# Minibinder variants against a cyanobacterial synthase

The target is isopropylmalate/homocitrate/citramalate synthase from Cyanobacteriota.

Target sequence: MDKSEFLNPKYPYRGQVKPENLVFNSNLQEFAQQVGYICGLETNGKISSSEAYTQIHSLWEQLENSKHGLGIRHSESDDIED

Starting binder: SRLEREKRRALNRTLAYTAEYIAILQEEIAVAAAGGDDAEEREEESEDQIDITLDKFERQVVILLEVFEAIIAAQ

Predicted starting complex, target first:
Amino acid sequence: MDKSEFLNPKYPYRGQVKPENLVFNSNLQEFAQQVGYICGLETNGKISSSEAYTQIHSLWEQLENSKHGLGIRHSESDDIED
Amino acid sequence: SRLEREKRRALNRTLAYTAEYIAILQEEIAVAAAGGDDAEEREEESEDQIDITLDKFERQVVILLEVFEAIIAAQ
């Protein structure tokens, strides 16, 4: 199944959908997959607990940085509130 | 050791919560993005819910990192 065909983002326009929301959603999916993978590597002894922490912390920072460009969180009062 | 097993159980539990909140958050974002048929006037409420879920998700990630720190310190 080609997810790019499936994920063609033709959400109906409702006045609030922004490209940054789609990017954040993709970053959430990536975060979930990578964290699970890193924890599995650590549990199996493939990487150290310190390396797992560092990698997860880095993924978390990437996610937080992508969030700052979103209209969901940063614009609760500015762009999209009533 | 018993202490390490307890920390591993905490790690697994926090992973499960993190994944759960990510799934909830993705669904809430999709609903807000689609707007839906009768949900266009509800976009502000959807964003409030997204913020609540995002806060909970962020707390779980902080706990996950703290559990890793505890595991490292026990080694």

All structures and binding changes described here are computed predictions, with no laboratory measurement behind them.

## Round 1

With the starting binder as the reference, what comes of mutating glutamate 43 to aspartate and isoleucine 50 to leucine?

Result: Affinity is expected to stay about the same, so the reference stands. Neither acid at position 43 holds a steady target contact, and Leu50 rests against target Ile72 as isoleucine does.

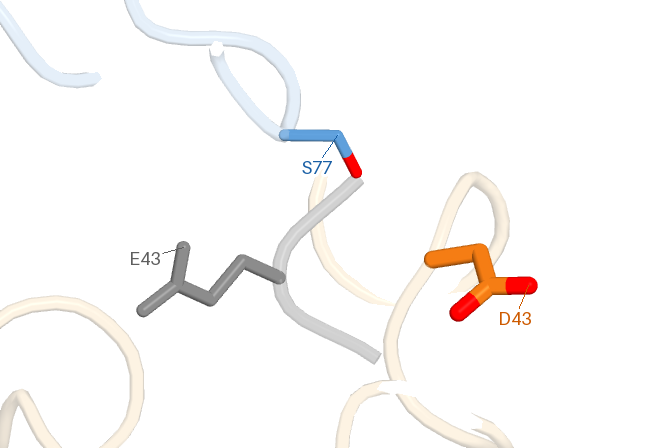
Glutamate 43 to aspartate near target Ser77, with the old binder overlaid on the new pose (old side chain gray, new orange, target blue). The close-ups each come from a single predicted structure, whose polar contacts are dashed; the description keeps to bonds found in a majority of the models.

## Round 2

What if the binder's alanine 32 goes to glycine and glutamate 43 to isoleucine?

Result: The pair is expected to enhance affinity greatly, and this variant becomes the reference. Both positions previously lack steady contacts; now Ile43 packs against target Gln16 and Gly32 grazes target Gly15. The binder shifts, its Lys7 gaining a salt bridge to target Glu42 and a hydrogen bond to Thr43, while its Leu15 and Ile22 lose some packing. Shedding a charge and a methyl group may let it settle against the target loop, though neither mutation is tested alone.

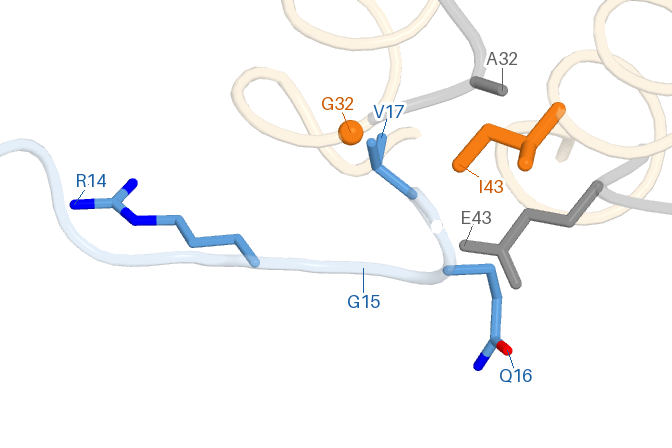
Glutamate 43 to isoleucine and alanine 32 to glycine, beside target Arg14, Gly15, Gln16 and Val17.

## Round 3

How does the binder respond to glutamate 4 to valine and leucine 65 to arginine?

Result: A large reduction in affinity is expected, and both are discarded. Leu65, on the second helix, sits among target Tyr53, Ile56, His57 and Trp60, whereas arginine keeps only Tyr53. Placing a charge in this largely nonpolar patch probably outweighs any relief from removing binder Glu4 near the like-charged target Glu42.

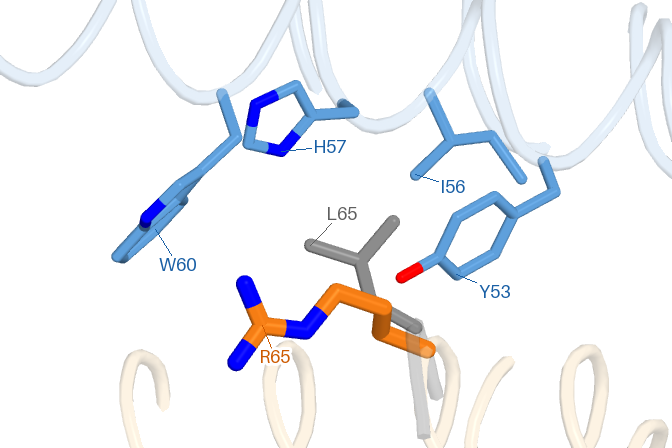
Leucine 65 to arginine, with target Tyr53, Ile56, His57 and Trp60.

## Round 4

What about threonine 18 to valine with phenylalanine 68 to glutamine?

Result: Predicted affinity hardly moves, and the reference stays. Binder Val18 preserves packing with target Leu28 and Ala32. Gln68 gives up much of the ring's packing but hydrogen-bonds to target Glu42 and the Ser49 backbone, which may compensate.

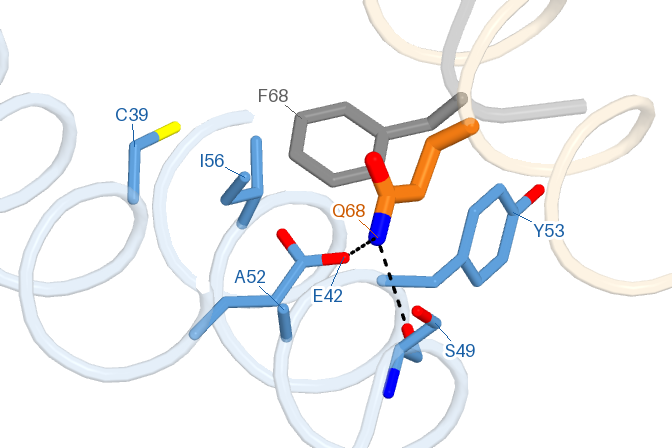
Phenylalanine 68 to glutamine, among target Cys39, Glu42, Ser49, Ala52, Tyr53 and Ile56.

## Round 5

What follows from mutating leucine 64 to valine and glutamine 75 to serine?

Result: These mutations are expected to reduce affinity and are dropped. Binder Leu64 lightly brushes target Val35, Cys39 and Ile56; valine reaches only Ile56. At the binder's tip, Ser75 loses the hydrogen bond to target Ser49. Either shortening could be responsible.

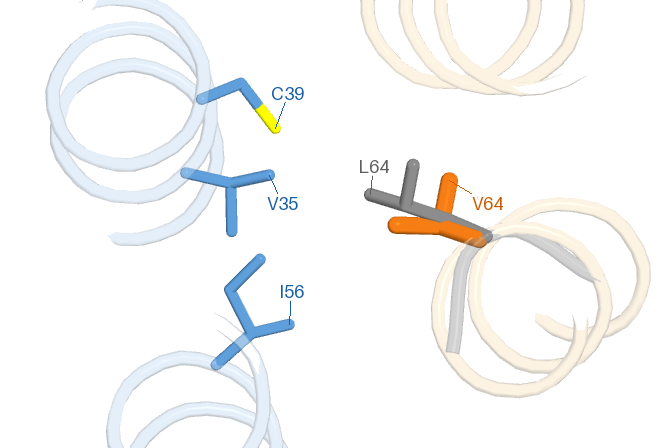
Leucine 64 to valine, with target Val35, Cys39 and Ile56.

## Round 6

On the first helix, what do arginine 8 to leucine and leucine 15 to isoleucine do?

Result: No real affinity change is expected, so neither is kept. Position 8 has no steady target partner either way. Ile15 loses leucine's contact with target Ala32, apparently a minor one.

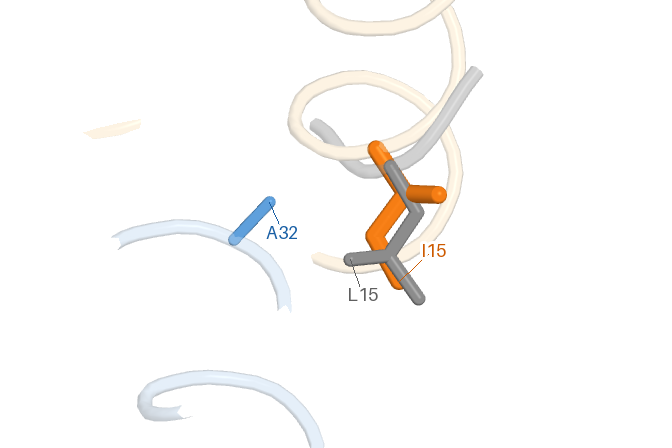
Leucine 15 to isoleucine, near target Ala32.

## Round 7

And on the second helix, aspartate 55 to glutamate with isoleucine 63 to leucine?

Result: Expected affinity is similar, leaving the reference in place. Binder Asp55's salt bridge to target Arg73 disappears at little apparent cost, while position 63 stays without a steady contact.

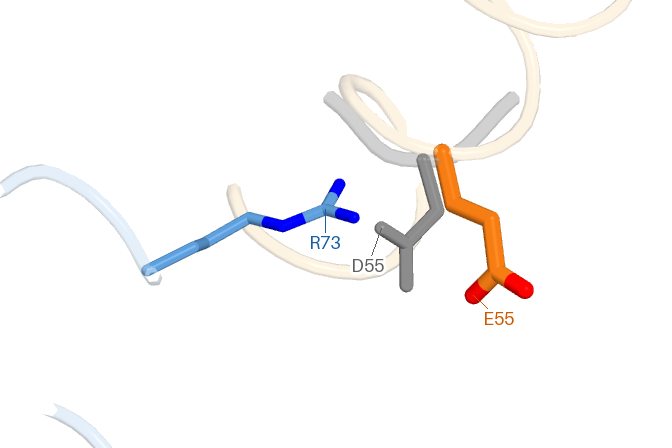
Aspartate 55 to glutamate, near target Arg73.

## Round 8

What happens on mutating tyrosine 21 to tryptophan and glycine 32 back to alanine?

Result: This is expected to reduce affinity sharply, and the reference holds. Binder Tyr21 hydrogen-bonds to the backbone of target Asn21 and lies against Phe24, Asn25 and Leu28. Neither Trp21 nor Ala32 makes a steady contact, and the pose shifts, breaking binder Lys7's links to the target. Extra bulk at either position may prevent a close fit.

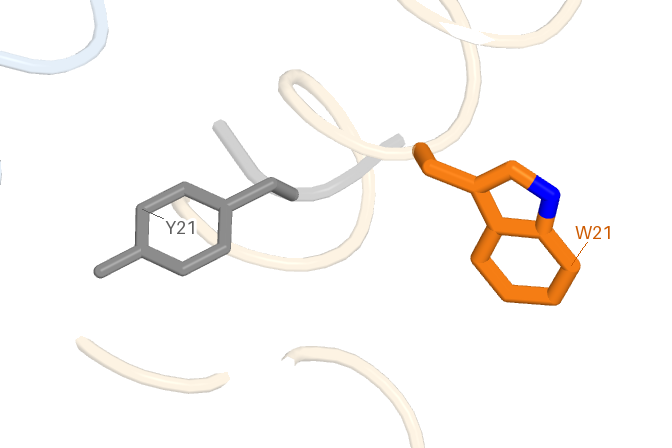
Tyrosine 21 to tryptophan, with the old binder overlaid on the new pose and no target residue near enough to draw.

## Round 9

How do leucine 11 to histidine and aspartate 55 to alanine fare?

Result: They are expected to leave affinity essentially unchanged and are not adopted. Binder His11 retains target Cys39 but loses Val35. Ala55 only skims target Arg73, again suggesting that this salt bridge is dispensable.

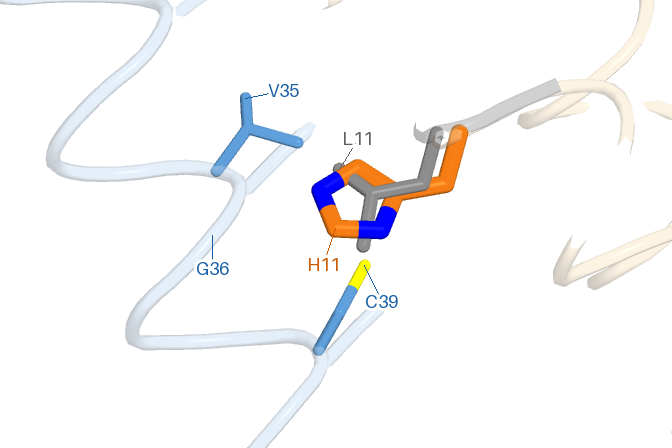
Leucine 11 to histidine, with target Val35, Gly36 and Cys39.

## Round 10

What is the effect of phenylalanine 57 to leucine plus phenylalanine 68 to asparagine?

Result: Greatly reduced affinity is expected, and both are rejected. In the reference, Phe57 meets target Leu28, Phe31 and Leu63, while Phe68 covers the patch around target Tyr53. The variant cannot be placed reliably, so its contacts are unknown. Glutamine's tolerance at 68 casts suspicion on Leu57, but the shorter asparagine could also contribute.

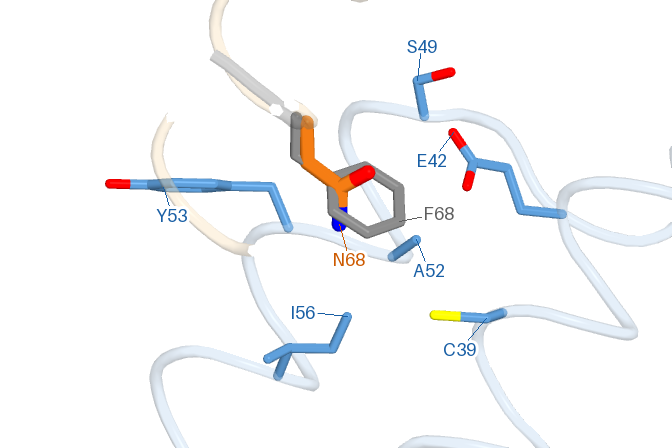
Phenylalanine 68 to asparagine, with target Cys39, Glu42, Ser49, Ala52, Tyr53 and Ile56.

## Round 11

Where do leucine 25 to valine and glutamate 28 to threonine lead?

Result: Modelled affinity stays level, and the reference remains. Binder Val25 keeps target Asn25 but loses Asn21 and Leu22, and Thr28 gives up target Val17. This packing seems to have some slack.

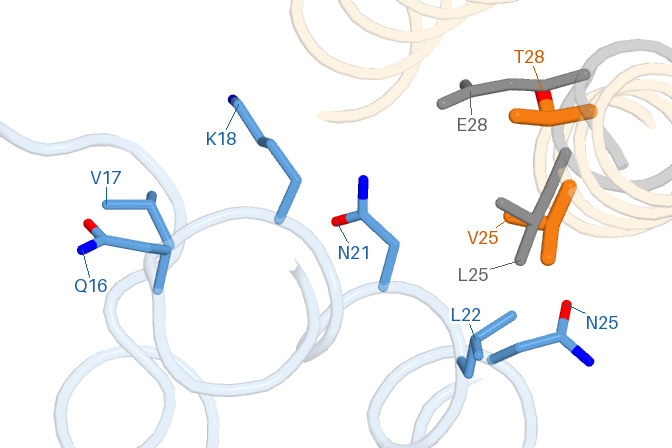
Leucine 25 to valine and glutamate 28 to threonine, near target Val17, Asn21, Leu22 and Asn25.

## Round 12

What if threonine 18 goes to alanine and isoleucine 43 to valine?

Result: Little difference in affinity is expected, and neither carries forward. Binder Ala18 holds target Leu28 while losing Ala32, and Val43 still meets target Gln16, so a smaller nonpolar group appears adequate there.

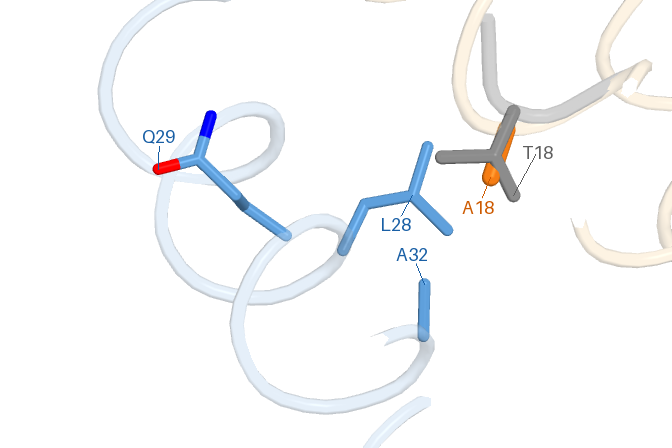
Threonine 18 to alanine, with target Leu28, Gln29 and Ala32.

## Round 13

How about glutamate 58 to methionine with isoleucine 71 to asparagine?

Result: The combination is expected to reduce affinity and is set aside. Binder Glu58 forms salt bridges with target Lys67 and Arg73, despite the nearby acid Glu64. Neutral methionine packs against target Trp60 and Glu64 but cannot pair with charges. Since position 71 grazes target Ser49 either way, the lost bridges are the likelier cause.

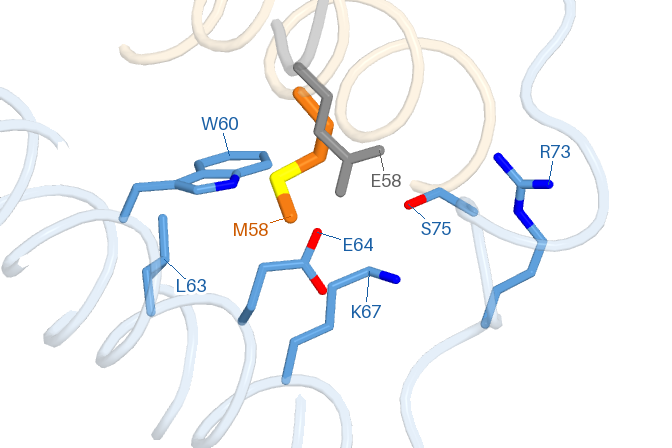
Glutamate 58 to methionine, near target Trp60, Glu64, Lys67 and Arg73.

## Round 14

What do glutamate 47 to aspartate and glutamate 69 to glycine bring?

Result: Affinity is predicted to hold steady, so the reference is retained. Hydrogen bonds from binder Glu47 to target Asn21 and binder Glu69 to target Tyr53 fade to glancing contacts. Such bonds may add little when water can replace them.

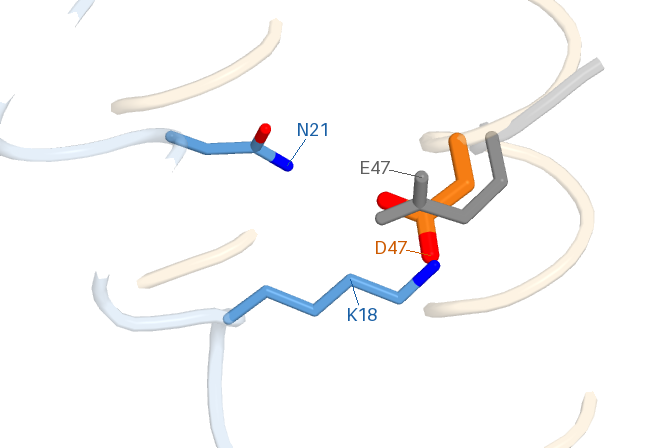
Glutamate 47 to aspartate, near target Lys18 and Asn21.

## Round 15

What happens when threonine 18 to alanine accompanies isoleucine 22 to aspartate?

Result: Together they are expected to enhance affinity, giving a new reference. Binder Ala18 keeps target Leu28, loses Ala32 and gains a backbone hydrogen bond to Gln29. Asp22 trades isoleucine's packing against target Gln29 for a hydrogen bond to Asn25. A polar group plausibly suits these amides better. Ala18 brings no gain alongside Val43 in round 12, which points to Asp22 or the combination.

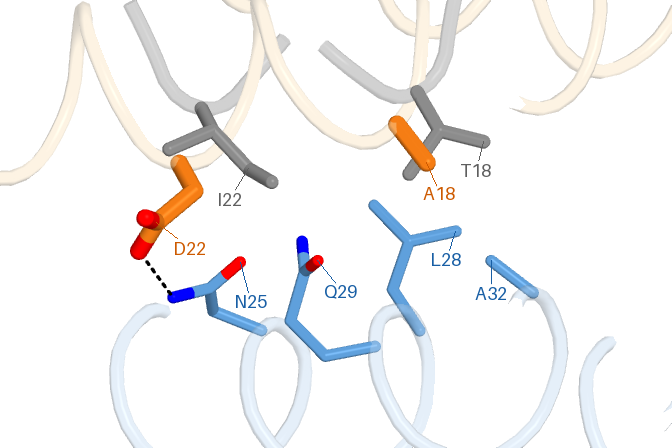
Threonine 18 to alanine and isoleucine 22 to aspartate, with target Asn25, Leu28, Gln29 and Ala32.

## Round 16

What comes of isoleucine 71 to threonine and glutamine 75 to alanine?

Result: Comparable affinity is expected, and neither is taken up. Binder Thr71 still brushes target Ser49, while Ala75 loses the hydrogen bond to it. That tolerance suggests Val64 is the costlier mutation in round 5.

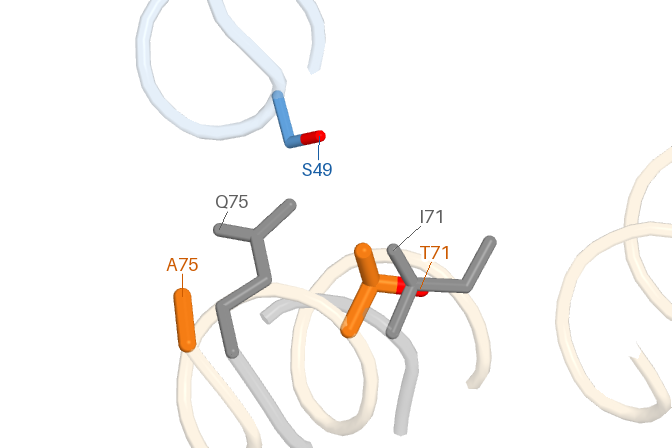
Isoleucine 71 to threonine and glutamine 75 to alanine, beside target Ser49.

## What does this target want from a binder?

The highest-ranked variant comes from round 15 and carries Ala18, Asp22, Gly32 and Ile43. Its interface is confidently modelled, and its expected affinity is far above the starting binder's.

Final binder: SRLEREKRRALNRTLAYAAEYDAILQEEIAVGAAGGDDAEERIEESEDQIDITLDKFERQVVILLEVFEAIIAAQ

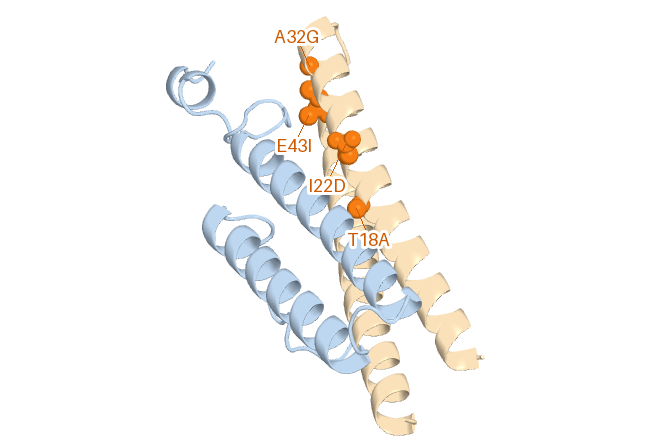
The final complex, target pale blue and binder pale orange, with side chains that differ from the start as orange spheres.

The predictions favor a nonpolar core on the binder's second helix: Phe57 and Val61 against target Phe31, Leu65 against target Ile56 and Trp60, and probably leucine's reach at 64. Beside this core, they favor an acid at 58 facing target Lys67 and Arg73. Binder position 68 accepts either phenylalanine's packing or glutamine's hydrogen bonds.

On the first helix, they favor Tyr21, with small Ala18 and polar Asp22 facing target Gln29 and Asn25. Near the target's Gly15 loop, they favor Gly32 paired with a branched nonpolar residue at 43. Polar contacts from binder positions 47, 55, 69 and 75 appear optional.

The changes to avoid, each inferred from paired mutations, are arginine at 65, added bulk at 21 and 32, loss of the charge at 58, a shorter side chain at 64, and removal of the rings at 57 and 68 together.